Researcher: The target is the bacterial quinol monooxygenase YgiN: MLIVTGTIELDEDSVAPAREAARVMMEETRREDGCLTYEFAQVIGTETRFRIYEEWRDRAALEAHFATPHMATFRAALAGLNVVSRRLVTISDGRIEPL

The starting design is a nanobody: QVQLVESGGGLVQAGDSLRLSCAASGRTLSGYDVAWFRQAPGKEREFVAAIVWSGGFTYYADSVRGRFTISKDNAKNTVNLRMNSLKSEDTAIYYCAAVDPTRTYSLRKAKDYDYWGQGTQVTVSS

Structure prediction before any mutation:
């Protein structure tokens, strides 16, 4: 299992269109065979900061995700927006256990 | 650690196209996010375009959107900037820069980028 996680910061004018693009992206991505979790969340106490959390069966599933039509649509939508800062990483080899 | 070399600059006329290339040596660019910045005489370096290597997301300054295209070539280990419809305002030294994306950084701020090329001059005559 592969985790993709991080944050992005947008300028204020980009928030509304980014939320709409992200809503569509999440709906389509959750239908992909290898997608286990796919979430974009607004950070409490901020207007412009978003947390990204994704779980993928394996790296092949993540690579297939990059080639989808909805990913191409999402890239085009974000290209028109002002992303101020970002950090996005993959986490692999994690063991999942009860808390 | 990564060494960057820009090429493709030159003297052109307004309305012309030009293609810049940023080649990396020592390491692959696949672990980095890459941007082009430019500096006109007497001005600060300004953001032009960026590509997030993983996922292929691209970002542009408003002044170049629709005219410039940033792209990557994994086989050649390069990042390219195709510049169409050049204007005299585009005259500058163009720099390629790279950053390790595992930390938070601002895409548009030159000071957040770790590695820099020496620059290539683009001059657009009217």
């Amino acid at each position: 299992m592969l985790i993709v996680t991080g944050t992005i910061e947008l300028d204020e004018d980009s928030v509304a269109p980014a939320r709409e693009a992200a809503r569509v992206m999440m709906e389509e991505t959750r239908r992909e065979d290898g997608c286990l979790t796919y979430e974009f969340a607004q950070v409490i106490g901020t207007e412009t900061r978003f947390r990204i959390y994704e779980e993928w069966r394996d790296r092949a599933a993540l690579e297939a995700h990059f080639a989808t039509p909805h990913m191409a649509t999402f890239r085009a939508a974000l290209a028109g927006l002002n992303v101020v800062s970002r950090r996005l990483v993959t986490i692999s080899d994690g063991r999942i256990e009860p808390l | 650690q990564v060494q960057l070399v820009e090429s493709g600059g030159g003297l052109v006329q307004a309305g012309d196209s030009l293609r810049l290339s940023c080649a990396a040596s020592g390491r692959t660019l696949s672990g980095y996010d890459v941007a082009w910045f430019r500096q006109a005489p007497g001005k600060e370096r300004e953001f032009v375009a960026a590509i997030v290597w993983s996922g292929g997301f691209t970002y542009y300054a408003d002044s170049v959107r629709g005219r410039f295209t940033i792209s990557k070539d994994n086989a050649k280990n390069t990042v390219n900037l195709r510049m169409n419809s050049l204007k005299s305002e585009d005259t500058a030294i163009y720099y390629c820069a790279a950053v390790d994306p595992t930390r938070t950084y601002s895409l548009r701020k030159a000071k957040d980028y770790d590695y820099w090329g020496q620059g290539t001059q683009v001059t657009v005559s009217s």

How does it sit?

Modeller: Its CDR3 runs along a target strand. Numbering each chain sequentially, binder Y105 and L107 pair backbones with target R86 and V84, while binder T102 makes a backbone hydrogen bond with target R87. In CDR2, F57 rests against the target's helical M71, F74, R75 and L78. From CDR1, D33 forms a salt bridge with target R86. All structures and binding effects here are computed predictions, with no laboratory measurement behind them.

Researcher: What does the binder swap R103Y do in CDR3?

Modeller: Predicted affinity is lower. The arginine only grazes target R86 and R87, and the tyrosine variant has no reliable placement, so contacts don't explain the loss. R103 stays.

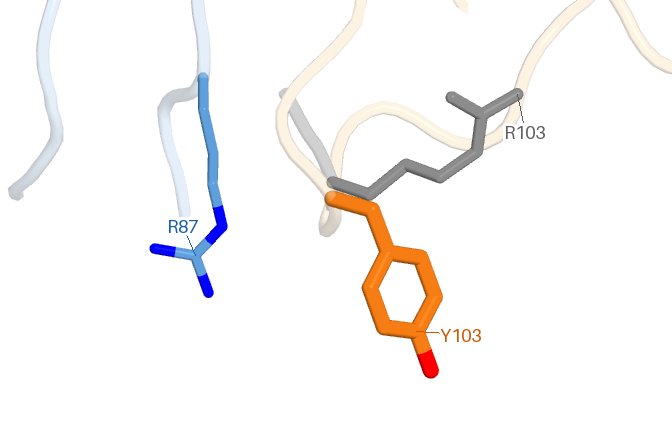
R103Y beside target R87, with the old side chain gray, the new one orange and target residues blue. Each close-up shows one of several predicted models, with close polar atoms joined by dashes; a bond that most other predictions lack is treated as absent in the text.

Researcher: And F57Y, in CDR2?

Modeller: It is computed to be unfavorable and is dropped. Tyrosine meets the same target M71, F74, R75 and L78, but binder L107 loses contact with target R86. The added hydroxyl may suit this largely nonpolar patch poorly.

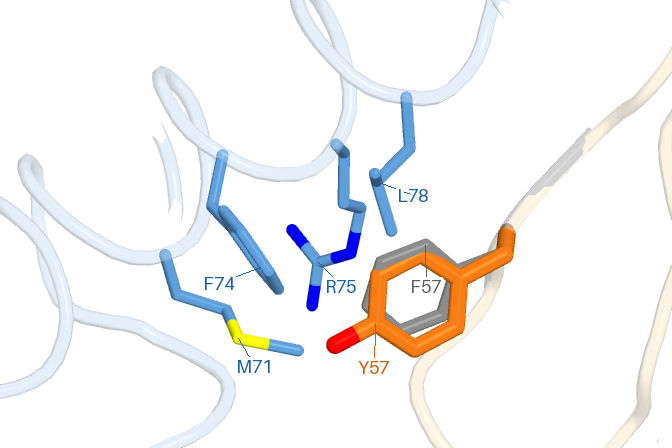
F57Y with target M71, F74, R75 and L78.

Researcher: What about T58S next door?

Modeller: Predicted affinity is essentially unchanged, so threonine remains. It brushes target A79, and serine brushes target L78 and A79, suggesting the methyl group contributes little.

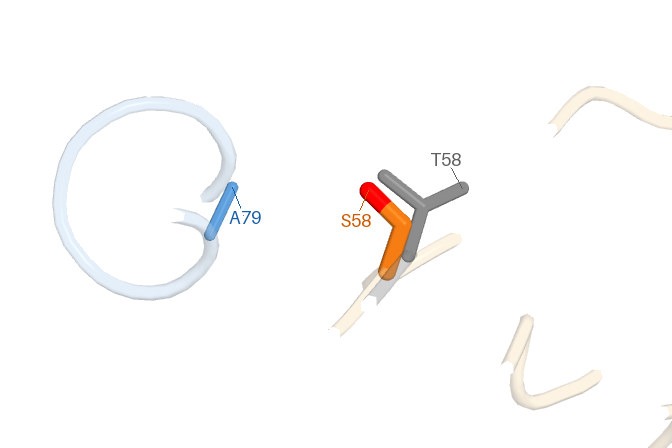
T58S near target A79.

Researcher: How does G56Y fare in the same loop?

Modeller: It is expected to reduce affinity sharply and is discarded. Glycine lies at the edge of target R75, and the variant cannot be placed with confidence. The loop may need glycine's small size or backbone freedom.

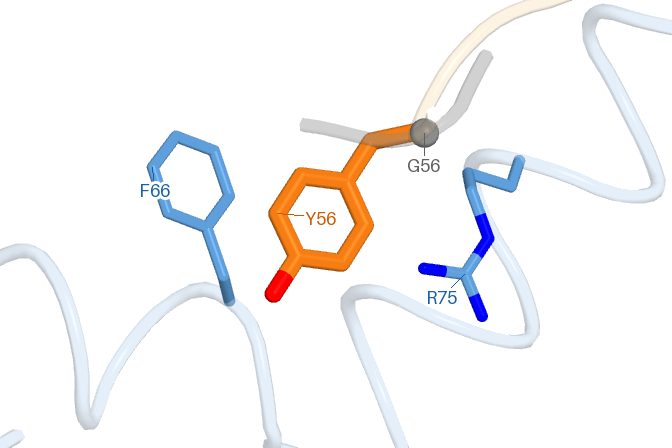
G56Y with target F66 and R75.

Researcher: What happens with F57L?

Modeller: The calculation disfavors it, so phenylalanine stays. Leucine's position is uncertain, but a smaller side chain plausibly covers the target's helical patch less well than the ring does.

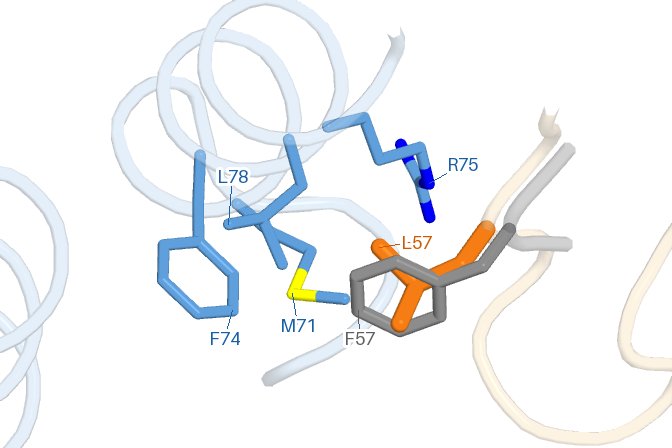
F57L with target M71, F74, R75 and L78.

Researcher: And S54T together with G56S?

Modeller: Predicted affinity is much lower, and neither is kept. Binder S54 and G56 lightly touch target F66 and R75 respectively, and the variant has no dependable arrangement. A need for glycine at 56 would fit, though this step cannot separate the swaps.

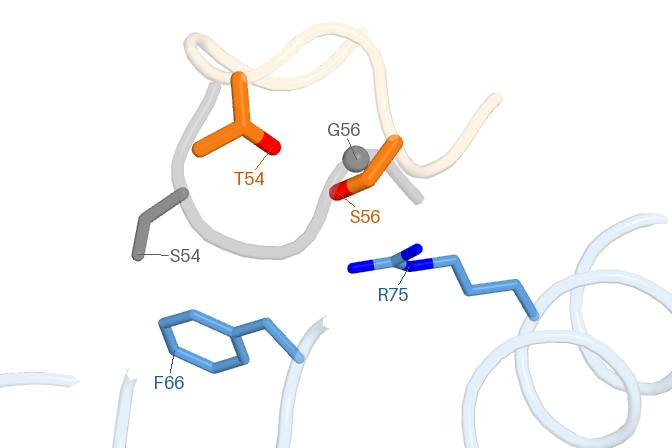
S54T and G56S with target F66 and R75.

Researcher: What does T104I do in CDR3?

Modeller: It is expected to reduce affinity, leaving the starting design in place. Threonine skims target S85, R86 and R87, while isoleucine's contacts are unresolved. The lost hydroxyl may matter to the loop.

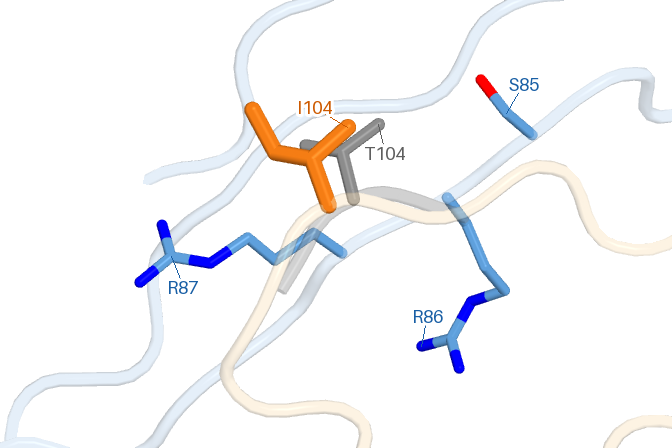
T104I beside target S85, R86 and R87.

Researcher: How about V52T with G55N in CDR2?

Modeller: Predicted affinity is higher, and this becomes the working design. Threonine leans on target R86 as valine does. Asparagine keeps the backbone hydrogen bond to target R75 and adds contact with target F66. That added surface may help, as may a polar neighbor for target R86, but neither swap can be credited alone.

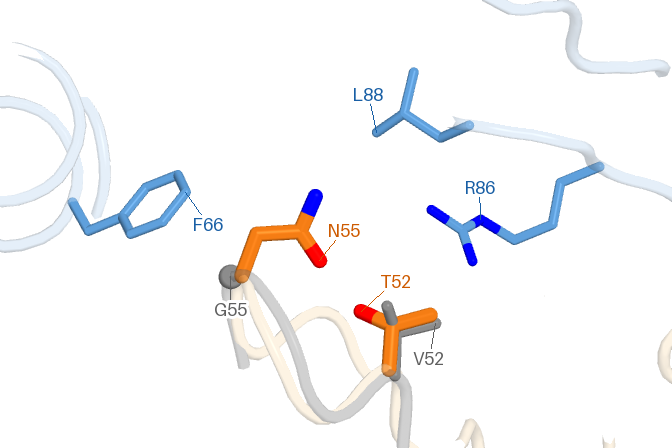
V52T and G55N with target F66, R86 and L88.

Researcher: From there, what about T52I with R103N?

Modeller: The pair is strongly disfavored by the calculation and is dropped. Isoleucine still lies against target R86, and asparagine, like arginine, hardly reaches target R86 and R87. A hydroxyl and a charge are gone, but the contacts leave the drop unexplained.

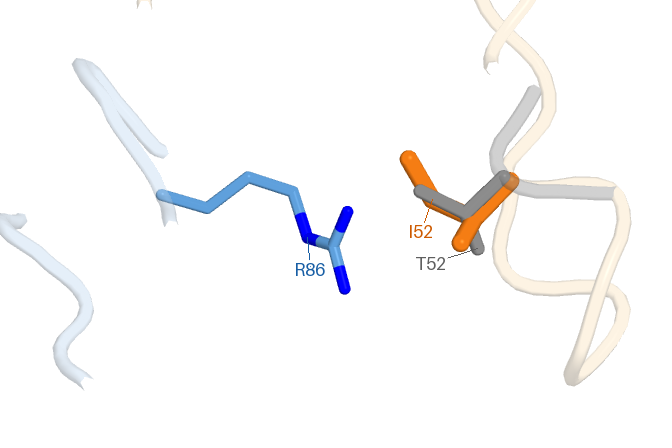
T52I beside target R86.

Researcher: And L29F, in CDR1?

Modeller: It is computed to be favorable and joins the working design. Neither residue holds a steady contact with the target, yet binder P101 gains a backbone-to-backbone hydrogen bond with target L88. The larger ring may act indirectly, settling CDR3 along the strand.

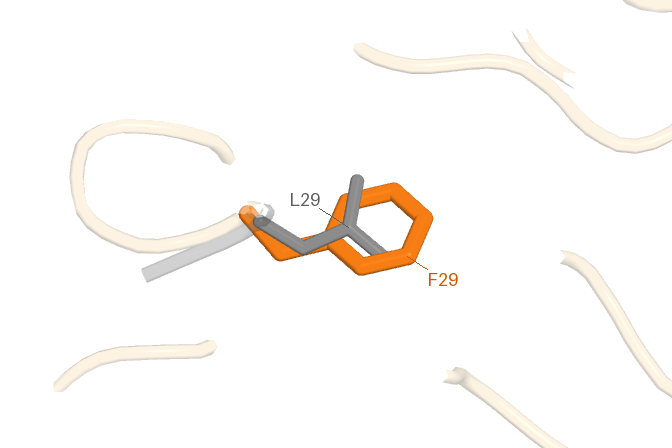
L29F, with no target residue near enough to draw.

Researcher: What does F57I give?

Modeller: A much lower predicted affinity, so F57 stays. Isoleucine retains target M71 and L78 but loses F74 and R75. New contacts from binder N55 to target M71 and binder T104 to target R87 apparently don't compensate. A branched side chain seems unable to span the patch as the flat ring does.

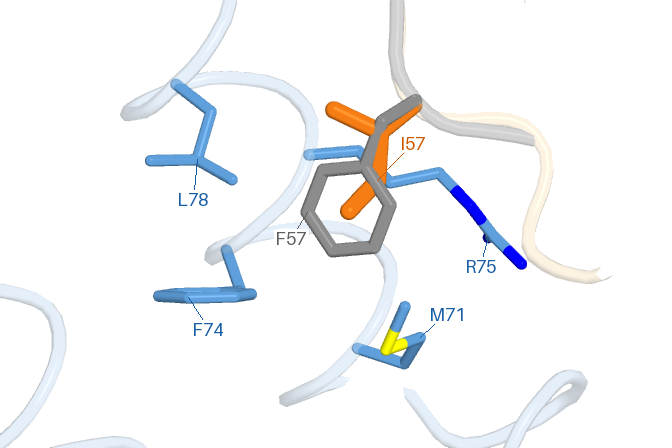
F57I with target M71, F74, R75 and L78.

Researcher: How does T104V compare with the working design?

Modeller: It is computed to be highly unfavorable and is set aside. Valine presses on target R87, which threonine only skims, but the bond between binder P101 and target L88 disappears. Valine is nearly threonine's shape, so this and T104I suggest the hydroxyl helps organize CDR3.

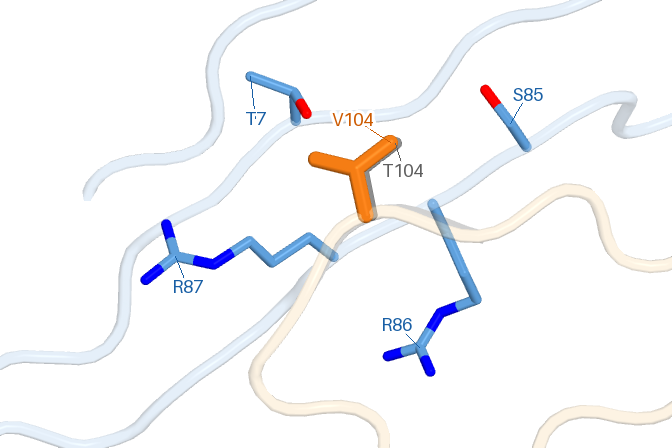
T104V with target T7, S85, R86 and R87.

Researcher: And Y59M, in CDR2?

Modeller: Predicted affinity is far lower, so tyrosine is retained. Both side chains contact target V83, which leaves the cause unclear. The rigid ring may offer support that flexible methionine cannot.

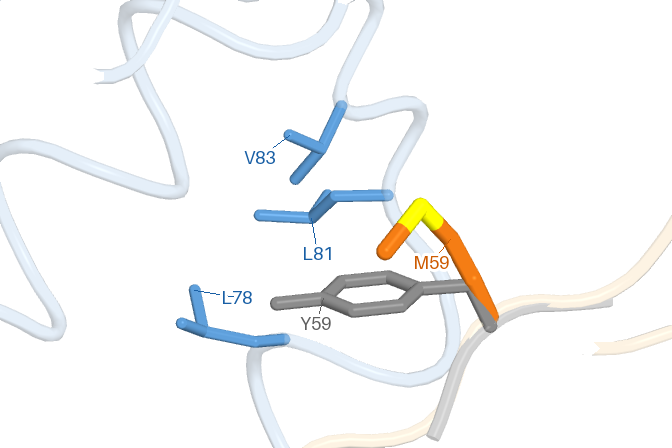
Y59M with target L78, L81 and V83.

Researcher: What about Y105F with S106P in CDR3?

Modeller: The calculation heavily disfavors this step, and neither swap carries forward. Binder Y105 pairs with and rests against target R86, while binder S106 grazes target V84 and S85. The variant has no trustworthy pose. Proline might distort the strand pairing, though losing the tyrosine hydroxyl could also matter.

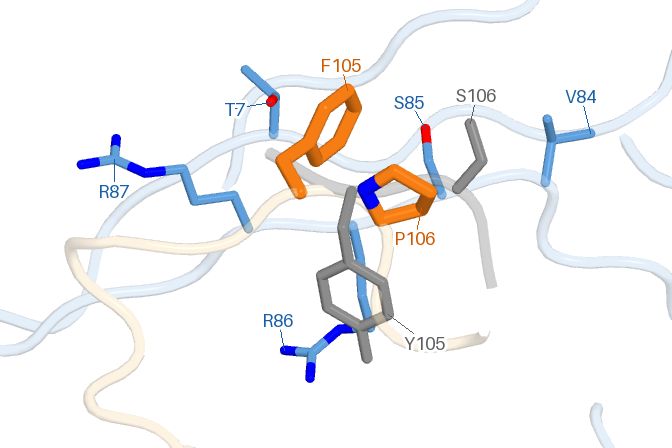
Y105F and S106P with target T7 and V84 through R87.

Researcher: And Y105L with L107W?

Modeller: They are expected to reduce affinity greatly, and both are dropped. Leucine at 105 keeps the backbone bond to target R86 but loses the packing. Tryptophan lies across target V83 through R86 without L107's backbone bond to target V84, and binder P101 loses its bond to target L88. Weakened strand pairing is a likely cause, with either swap possibly responsible.

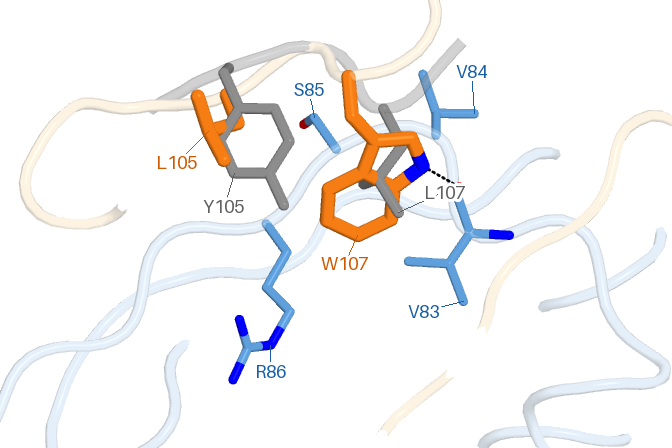
Y105L and L107W with target V83, V84, S85 and R86.

Researcher: What does R108G do, further along CDR3?

Modeller: It is favored by the calculation and enters the working design. Arginine's hydrogen bond to target N82 goes, and glycine makes no lasting contact, but binder D62 now bonds to that asparagine. Removing the long side chain may let nearby groups settle closer.

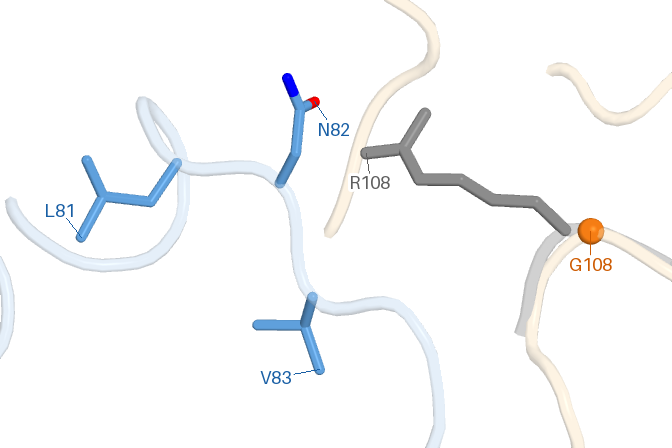
R108G near target L81, N82 and V83.

Researcher: And T58Y, in CDR2?

Modeller: It is expected to enhance affinity and is kept. Where threonine only brushes target L78 and A79, tyrosine lies against target R75 and A79, and binder G56 gains a backbone hydrogen bond to target R75. The ring probably reaches helical surface that threonine and serine are too short to cover.

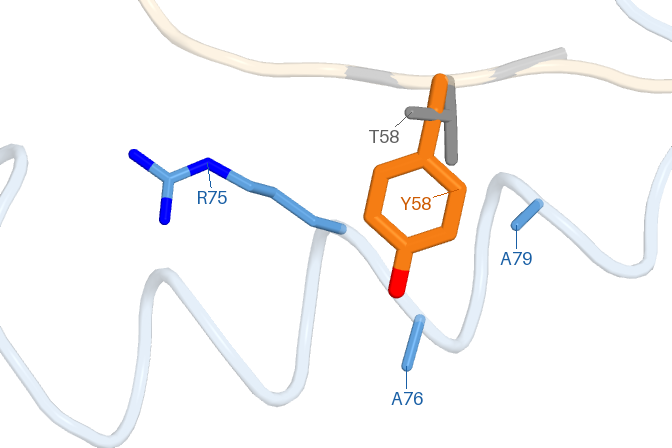
T58Y with target R75, A76 and A79.

Researcher: Which design comes out best overall?

Modeller: The one carrying L29F, V52T, G55N, T58Y and R108G. Its predicted affinity is much higher than the starting design's, and its interface is modelled with confidence.

Its sequence is: QVQLVESGGGLVQAGDSLRLSCAASGRTFSGYDVAWFRQAPGKEREFVAAITWSNGFYYYADSVRGRFTISKDNAKNTVNLRMNSLKSEDTAIYYCAAVDPTRTYSLGKAKDYDYWGQGTQVTVSS

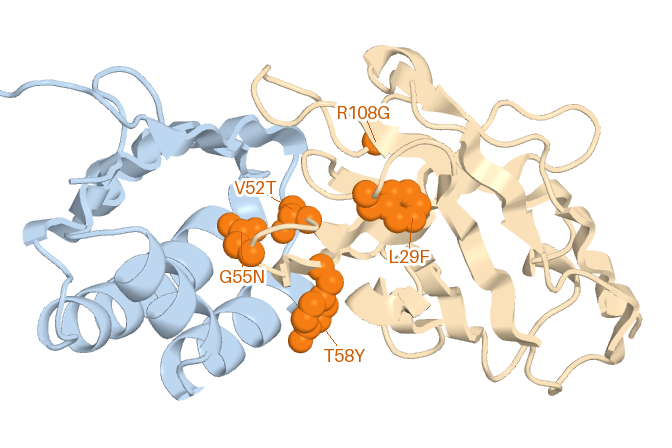
The whole final complex, with the target pale blue, the binder pale orange and side chains that differ from the start as orange spheres.

Researcher: So what does this target want from a binder?

Modeller: The predictions favor gripping both its strand and its helical patch. Along the strand, binder P101, Y105 and L107 pair backbones with target L88, R86 and V84, helped by binder T102 at target R87 and V89. Target R86 also takes an acidic partner, binder D33, and a compact neighbor, binder T52.

On the helical side, they favor phenylalanine at binder position 57, flanked by tyrosines at 58 and 59, with binder N55 and G56 making backbone hydrogen bonds to target R75. Framework R65 bonds to the backbone of target A79 and L81 and is target N82's partner in the final model. Phenylalanine at binder position 29 and glycine at 108 appear to help indirectly.

On the binder, the predictions argue against replacing G56, trading the rings at 57 or 59 for aliphatic chains, adding a hydroxyl at 57, making T104 nonpolar, or disturbing the strand pairing from 105 to 107. Light contact does not make a position free to change: its G56, R103 and T104 start out hardly touching the target, yet every variant altering them is computed to be unfavorable.